# Designing a minibinder against a DUF6265 family protein

The target is a DUF6265 family protein, or possibly one domain of it, from an uncultured Shewanella species.

Target sequence: MSLYSLHFSLFLFSLVVTEALAATPCHSLTSVSWLNGHWQYQGDGQKVRESWWAVSENTMEGEGQTRTTSNERVSAETLRIVAMSNMVFYLAKVDSNLLPIAFKLIDCESNRLVFENKEHDFPQTIIYQLVDDNHIHVKVLGKDNTQLIMDYIRQ

Starting binder sequence: QDLREQKLNLEWLLAYIAYLVPDIDPNVISEIPFDSIEEYEEVVQEIMAAPSQEAKAEVVRKTIEEKRQ

A model of the two together, with the target as the first chain:
């Protein structure tokens, strides 16, 4: 069976060679690590905070909070980014939901991440664009061209 | 066969378990070979009913052990 011969050859040689290769940015948390830290946006009568930290090689945890100008909390989210099966998932849990909403990393570059879930109305797409070490431009896109834009400043 | 066509959907479902049980390496969770959506849902319900993160992790370990038999 030619399929068996191909599988054995590729698998064995791939395992031997992989110790010499750097992880690709889109298959591990390496491409996401610049999100680590504490970020804040203030605009539209609100203050938004988003924080991330690594807890293991394959898991980042985070949290999001939105407060009014009078410091009254409007929303809170528990966040996770996980690397599994050579994919990266962004998971967001608001208190009112039983389960998180998951988004898959579908595009990444050294300074840009696109997380997407087409089955959700809002958000469907979350874009993090690294402007510099202390500034991220965030776009949150939904169905019907709805969008929210936040310029996060590192704290 | 239906599970093969929904391989991408299974990986999303496994990501929900990874969220629920952060103490277990996500790559260990990704290898759980659920036979059906009904089996997955039963395991998720058991995880959610567990009273602590330690108990949730034990549900996952038990599920993995059962699938090896």
């Amino acid at each position: 069976m030619s399929l068996y011969s191909l599988h054995f050859s590729l698998f064995l040689f791939s395992l031997v060679v992989t110790e010499a290769l750097a992880a690709t940015p889109c298959h591990s948390l390496t491409s996401v690590s610049w999100l680590n830290g504490h970020w804040q946006y203030q605009g539209d009568g609100q203050k938004v905070r988003e924080s991330w930290w690594a807890v293991s090689e394959n898991t980042m945890e985070g949290e999001g909070q939105t407060r009014t100008t009078s410091n009254e909390r409007v929303s809170a989210e528990t966040l996770r980014i996980v690397a599994m099966s050579n994919m990266v998932f962004y998971l967001a849990k608001v208190d009112s939901n039983l389960l998180p909403i998951a988004f898959k990393l579908i595009d990444c570059e050294s300074n840009r991440l696109v997380f997407e879930n087409k089955e959700h109305d809002f958000p469907q797409t979350i874009i993090y664009q690294l402007v510099d070490d202390n500034h991220i431009h965030v776009k949150v896109l939904g169905k019907d061209n709805t969008q929210l834009i936040m310029d996060y400043i590192r704290q | 066969q239906d599970l093969r066509e929904q391989k991408l959907n299974l990986e999303w479902l496994l990501a929900y378990i990874a969220y629920l049980v952060p103490d277990i390496d996500p790559n260990v969770i990704s290898e759980i070979p659920f036979d059906s959506i009904e089996e997955y849902e039963e395991v998720v319900q058991e995880i959610m009913a567990a009273p602590s993160q330690e108990a949730k992790a034990e549900v996952v370990r038990k599920t993995i052990e059962e699938k090896r038999q």

All structures and binding outcomes described here are computed predictions, not measurements.

## Trial 1

Mutating binder Tyr16 to Trp, Tyr19 to Asp and Met48 to Tyr gives a large predicted loss. In the starting design, both tyrosines project from helix 2 onto target Leu91 and Pro100, Tyr19 also reaches target Arg80 and Lys93, and Met48 in helix 4 touches target Leu98. The variant cannot be placed reliably. Burying a charge where a ring lay could be costly, as could the two bulkier side chains.

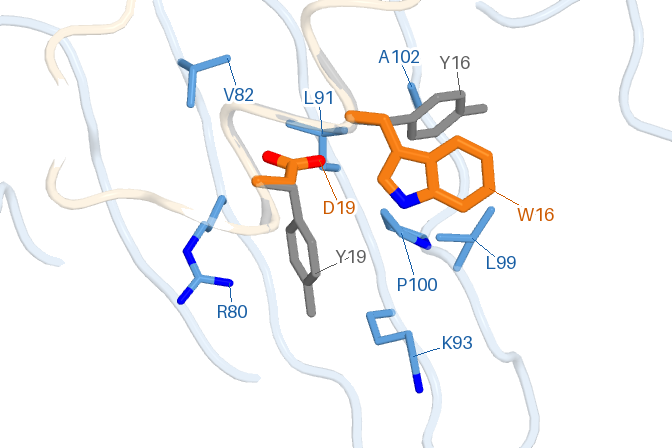
Binder Tyr19 to Asp and Tyr16 to Trp, overlaid near target Arg80, Leu91 and Pro100, with old side chains gray, new ones orange and target residues blue. In every panel, a dashed line is a polar contact in that particular model; the text goes by what most predictions agree on, which may be fewer bonds.

## Trial 2

Binder Ala15 to Phe, Pro22 to Leu and Asp25 to Glu are together predicted to be strongly deleterious. Ala15 in helix 2 lies against target Phe89. In the following loop, Pro22 meets target Arg80 and Asp25 hydrogen bonds to target Asn58. No dependable pose emerges, and crowding, a looser loop or a misplaced carboxylate could each be responsible.

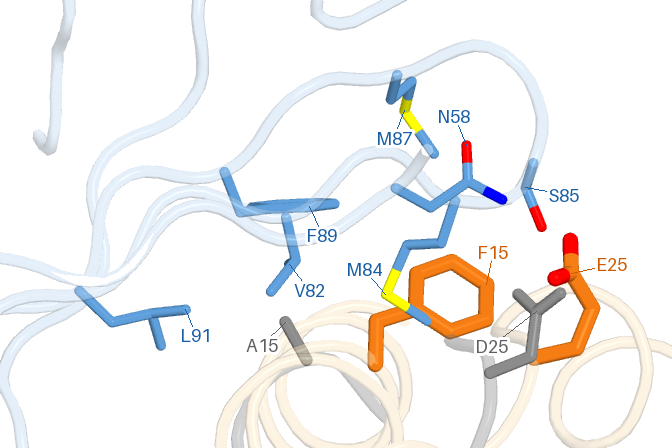
Binder Ala15 to Phe and Asp25 to Glu, overlaid near target Asn58, Met84 and Phe89.

## Trial 3

A large predicted loss follows binder Trp12 to Asp and Leu14 to Ile, both in helix 2. Trp12 covers target Phe89, Ala102, Phe103, Lys104 and Asn117, whereas Leu14 only grazes target Met84. The variant's placement is uncertain. A short, charged side chain seems a poor substitute for the broad indole ring, though Ile14 may also contribute.

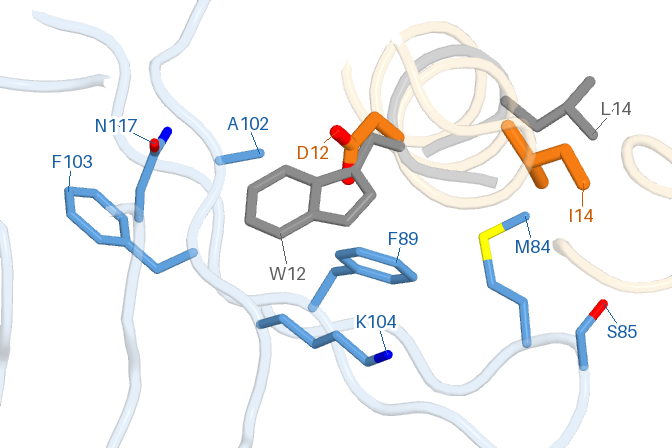
Binder Trp12 to Asp and Leu14 to Ile, overlaid near target Met84, Phe89 and Lys104.

## Trial 4

The combination of binder Tyr16 to Phe, Tyr19 to Phe and Ser30 to Asp is predicted to be highly deleterious. Both aromatic positions keep a ring but lose a hydroxyl. Ser30 in helix 3, which touches target Met84 and hydrogen bonds to target Ser85, becomes larger and charged. With no trustworthy pose, the cause cannot be narrowed to one mutation.

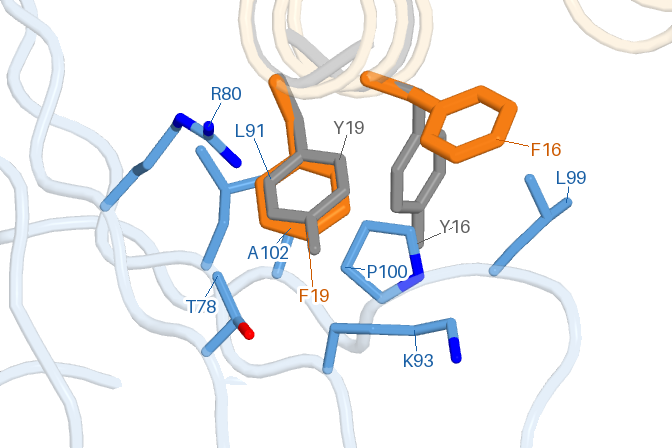
Binder Tyr19 to Phe and Tyr16 to Phe, overlaid near target Arg80, Leu91 and Pro100.

## Trial 5

Binder Trp12 to Asp, Leu14 to Val and Ala18 to Leu, all in helix 2, produce a predicted loss. The binder settles in a different pose. Asp12 leaves the patch around target Phe89, touching target Leu91 and forming a salt bridge with target Arg80. Val14 meets target Leu99, while Leu18 lacks even the light contact Ala18 makes with target Val82 and Met84. The salt bridge apparently cannot make up for the original packing.

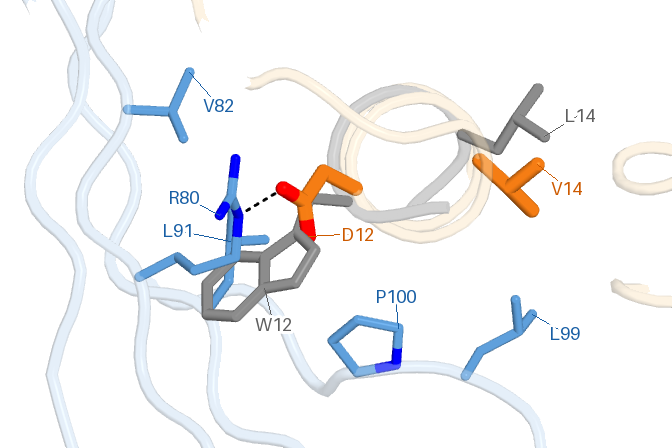
Binder Trp12 to Asp and Leu14 to Val, overlaid near target Arg80, Leu91 and Leu99.

## Trial 6

Pairing binder Leu8 to Phe with Leu14 to Ile leads to a large predicted loss. Leu8, in the loop before helix 2, has no lasting target contact, and Leu14 only brushes target Met84, yet the variant has no reliable pose. The contacts do not explain this, although β-branched isoleucine may suit the helix less well than leucine.

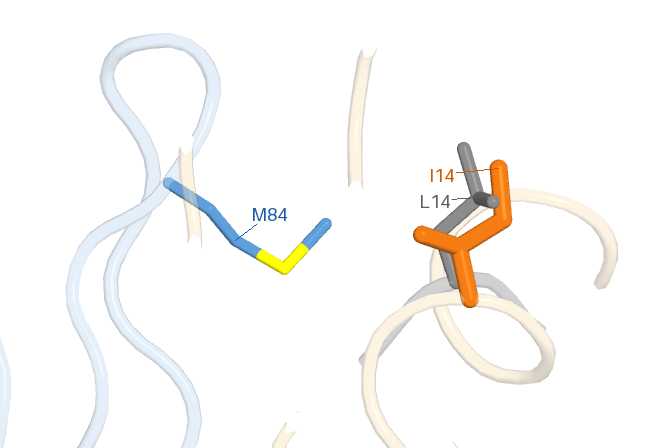
Binder Leu14 to Ile beside target Met84.

## Trial 7

Binder Trp12 to Phe, Pro22 to Gly and Asn27 to His are predicted to be strongly deleterious as a set. They shrink the ring over target Phe89, make the loop beside target Arg80 more flexible and replace a helix 3 amide that hydrogen bonds to the backbone of target Ser85. The complex is too uncertain to show which matters most.

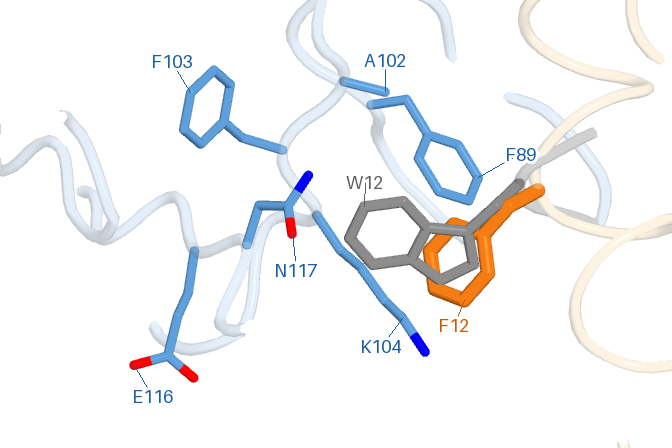
Binder Trp12 to Phe, overlaid near target Phe89, Ala102 and Lys104.

## Trial 8

On its own, binder Pro22 to Tyr causes a large predicted loss. Pro22 rests against target Arg80, and without it the binder finds no convincing pose. Since the variants carrying Leu and Gly here also fare badly, proline's rigid ring may help shape the loop between helices 2 and 3.

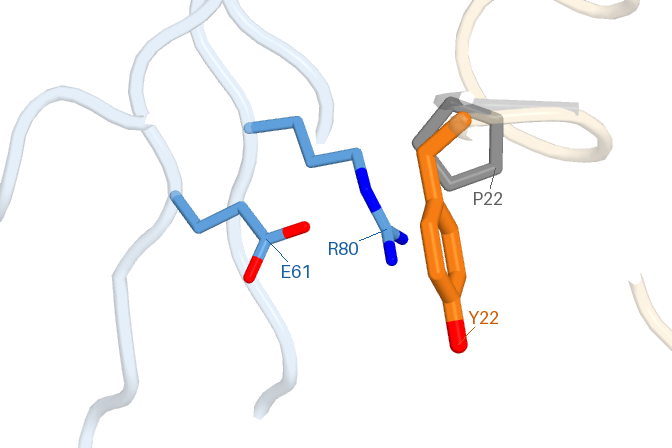
Binder Pro22 to Tyr, overlaid near target Glu61 and Arg80.

## Trial 9

With binder Leu8 to Phe and Ser30 to Tyr, the result is a predicted loss. Leu8 has no steady hold on the target, but Ser30 sits close to target Met84 and Ser85, where a large ring may not fit. The pose is unreliable, and Phe8 could share the blame.

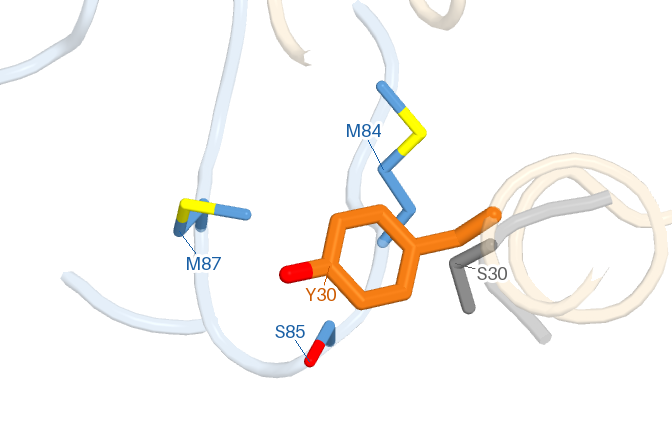
Binder Ser30 to Tyr beside target Met84, Ser85 and Met87.

## Trial 10

Binder Tyr16 to Gln and Asn27 to Gln give a predicted gain. Tyr16 packs against target Leu91, Pro100 and Ala102, whereas Gln16 lies along target Leu99 and Pro100 and hydrogen bonds to the Pro100 backbone. Gln27 keeps the bond to the target Ser85 backbone and adds contact with target Met84. Elsewhere, binder Ala18 now rests on target Val82, and binder Pro26 loses target Met84.

Glutamine may suit these target loops because it can both pack and reach an exposed backbone, though neither mutation is tested alone. Both enter the working design.

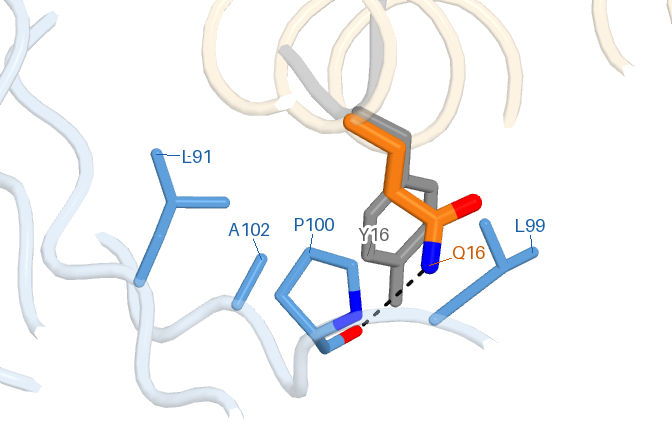
Binder Tyr16 to Gln beside target Leu91, Leu99, Pro100 and Ala102.

## Trial 11

Changing binder Gln16 to His, Tyr19 to Phe and Asp25 to Trp is predicted to be highly deleterious. In the working design, Gln16 hydrogen bonds to the target Pro100 backbone, and Asp25 to target Asn58. The variant cannot be positioned with confidence. Disturbing those bonds is a plausible cause, since position 19 keeps its ring and loses only a hydroxyl.

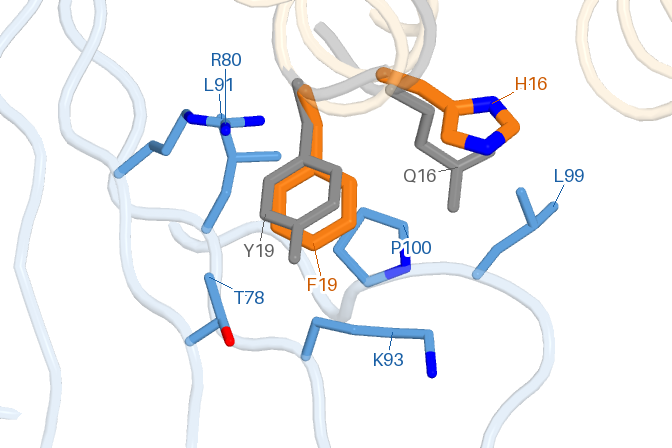
Binder Tyr19 to Phe and Gln16 to His, overlaid near target Arg80, Leu91 and Pro100.

## Trial 12

Binder Tyr19 to Lys and Gln27 to Arg bring a large predicted loss. Tyr19 spans target Thr78, Arg80, Leu91, Lys93 and Pro100, and Gln27 engages target Met84 and Ser85. The pose changes, and neither replacement keeps a stable target contact. Lysine is probably ill suited to a site flanked by two positive charges, though the effect of Arg27 cannot be separated.

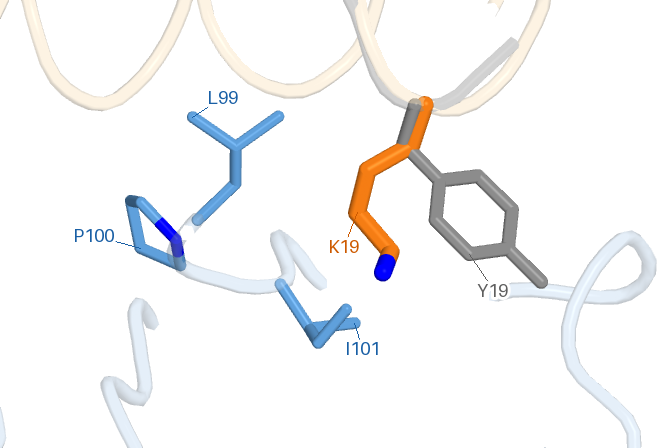
Binder Tyr19 to Lys, overlaid near target Leu99, Pro100 and Ile101.

## Trial 13

The single binder mutation Ala18 to Gly is predicted to be deleterious. The alanine methyl group touches target Val82, while glycine makes no lasting contact and the binder shifts pose. Removing the methyl may cost both a small hydrophobic contact and some stability in helix 2.

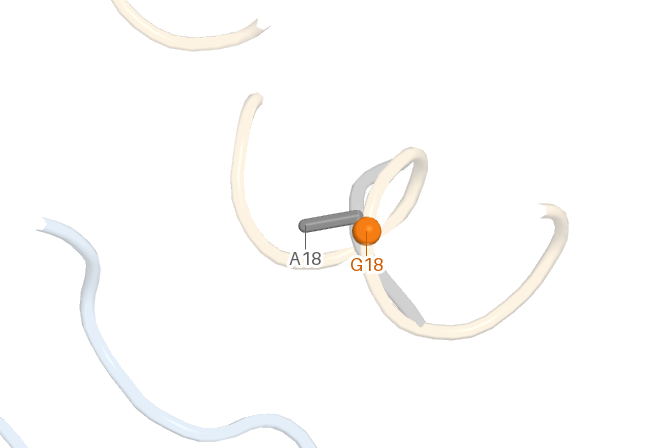
Binder Ala18 to Gly in an overlay, with no target residue near enough to draw.

## Trial 14

Binder Met48 to Leu is predicted to be beneficial. This helix 4 position exchanges contact with target Leu98 for contact with neighboring Leu99. Leucine is more compact and less flexible than methionine, which may suit this hydrophobic loop or steady the binder's own helix. Leu48 joins the working design.

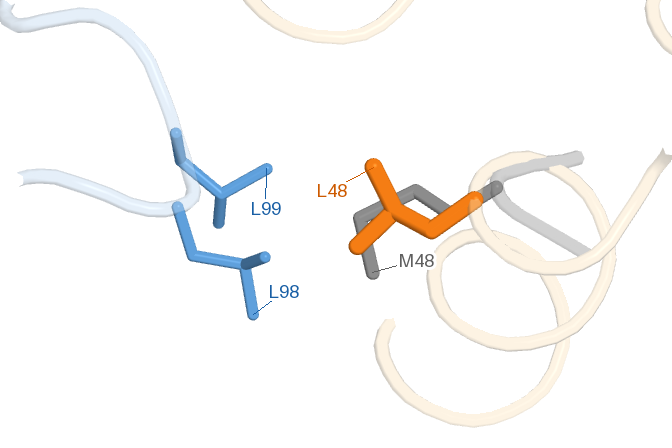
Binder Met48 to Leu beside target Leu98 and Leu99.

## Trial 15

A predicted gain comes from binder Lys7 to Gly, Tyr19 to Phe and Ser30 to Gly. Loop position 7 has no steady target contact before or after. Phe19 touches the same five target residues as the tyrosine, so the hydroxyl appears dispensable. Gly30 gives up packing against target Met84 but hydrogen bonds to target Ser85 through its own backbone. Binder Gln27 gains contact with target Asn58 and loses its bond to the target Ser85 backbone.

No single mutation can be credited, but the result suggests that the losses in trials 4 and 11 depend on the changes accompanying Phe19. All three mutations are carried forward.

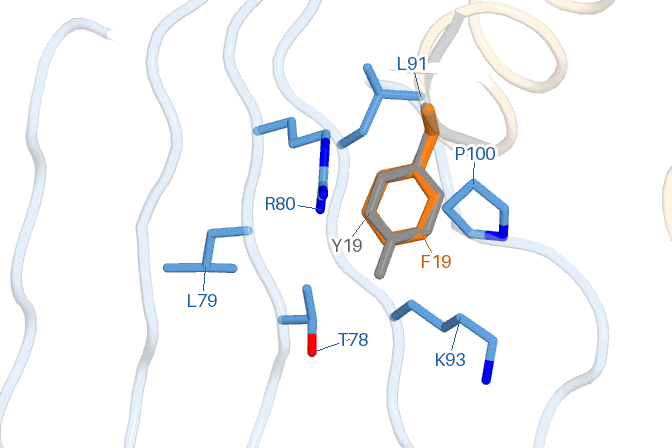
Binder Tyr19 to Phe among target Thr78, Arg80, Leu91, Lys93 and Pro100.

## Trial 16

Binder Ala15 to Gln alone results in a large predicted loss. Glutamine keeps alanine's contacts with target Phe89 and Leu91 and adds target Ala102. Binder Ala18 and Ile29 now also reach target Met84, and binder Leu20 reaches target Leu99. However, binder Glu11 loses target Phe89, and binder Gln16 loses its hydrogen bond to the target Pro100 backbone. The longer, polar side chain probably disturbs the seating of helix 2 on a hydrophobic surface, and the added contacts do not compensate.

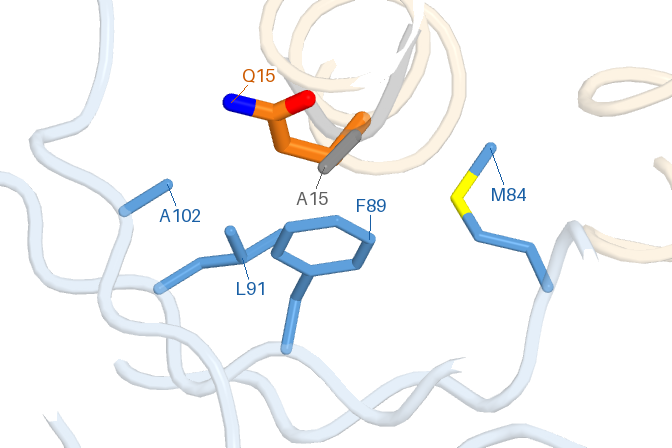
Binder Ala15 to Gln beside target Met84, Phe89, Leu91 and Ala102.

## Trial 17

Binder Glu65 to Ala is predicted to be neutral. Neither side chain at this helix 5 position makes a steady target contact, which fits the lack of a clear effect. The working design keeps Glu65.

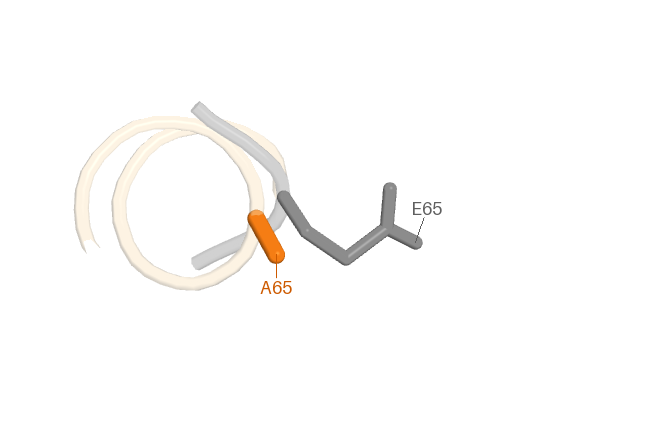
Binder Glu65 to Ala, with no target residue near enough to draw.

## The final design

The best design is that of trial 15, which combines binder Lys7 to Gly, Tyr16 to Gln, Tyr19 to Phe, Asn27 to Gln, Ser30 to Gly and Met48 to Leu. It shows a large predicted gain over the start, and its interface is modelled with confidence.

Final binder sequence: QDLREQGLNLEWLLAQIAFLVPDIDPQVIGEIPFDSIEEYEEVVQEILAAPSQEAKAEVVRKTIEEKRQ

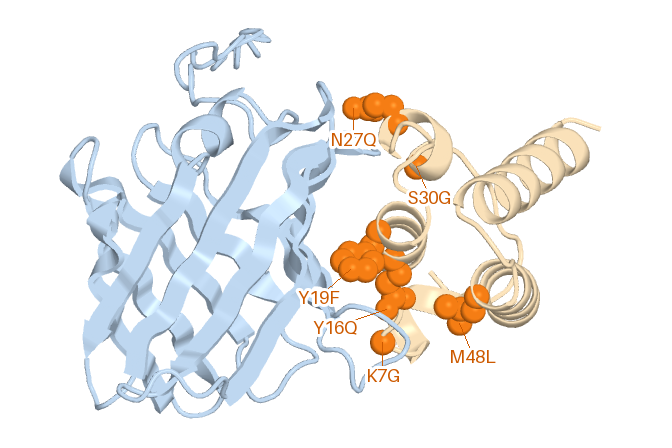
The final complex, with the target pale blue, the binder pale orange and side chains that differ from the start as orange spheres.

## What the predictions favor

The predictions favor a binder whose helix 2 lies closely against the target's strands. Binder Trp12 covers target Phe89, Ala102 and Lys104, with binder Glu11 alongside on target Met87 and Phe89. Binder position 19 appears to need an aromatic ring between target Arg80, Leu91 and Lys93, with or without a hydroxyl. Small alanines are preferred at binder positions 15 and 18, and binder Gln16 supplies a hydrogen bond to the target Pro100 backbone.

Further along the binder, Pro22 is worth keeping in the loop, Asp25 hydrogen bonds to target Asn58, and Pro26 rests on target Asn58, Val82 and Met84. Binder Gln27 bonds to the target Ala83 backbone in the final model, and binder Gly30 to target Ser85. Leucine is favored over methionine at binder position 48, although its target contact does not persist in the final model.

The clearest things to avoid in the binder are enlarging Ala15, trimming Ala18 to glycine and replacing Pro22. Charges at binder positions 12 and 19, and side chains larger than serine at 30, also accompany predicted losses, though only in combination with other mutations.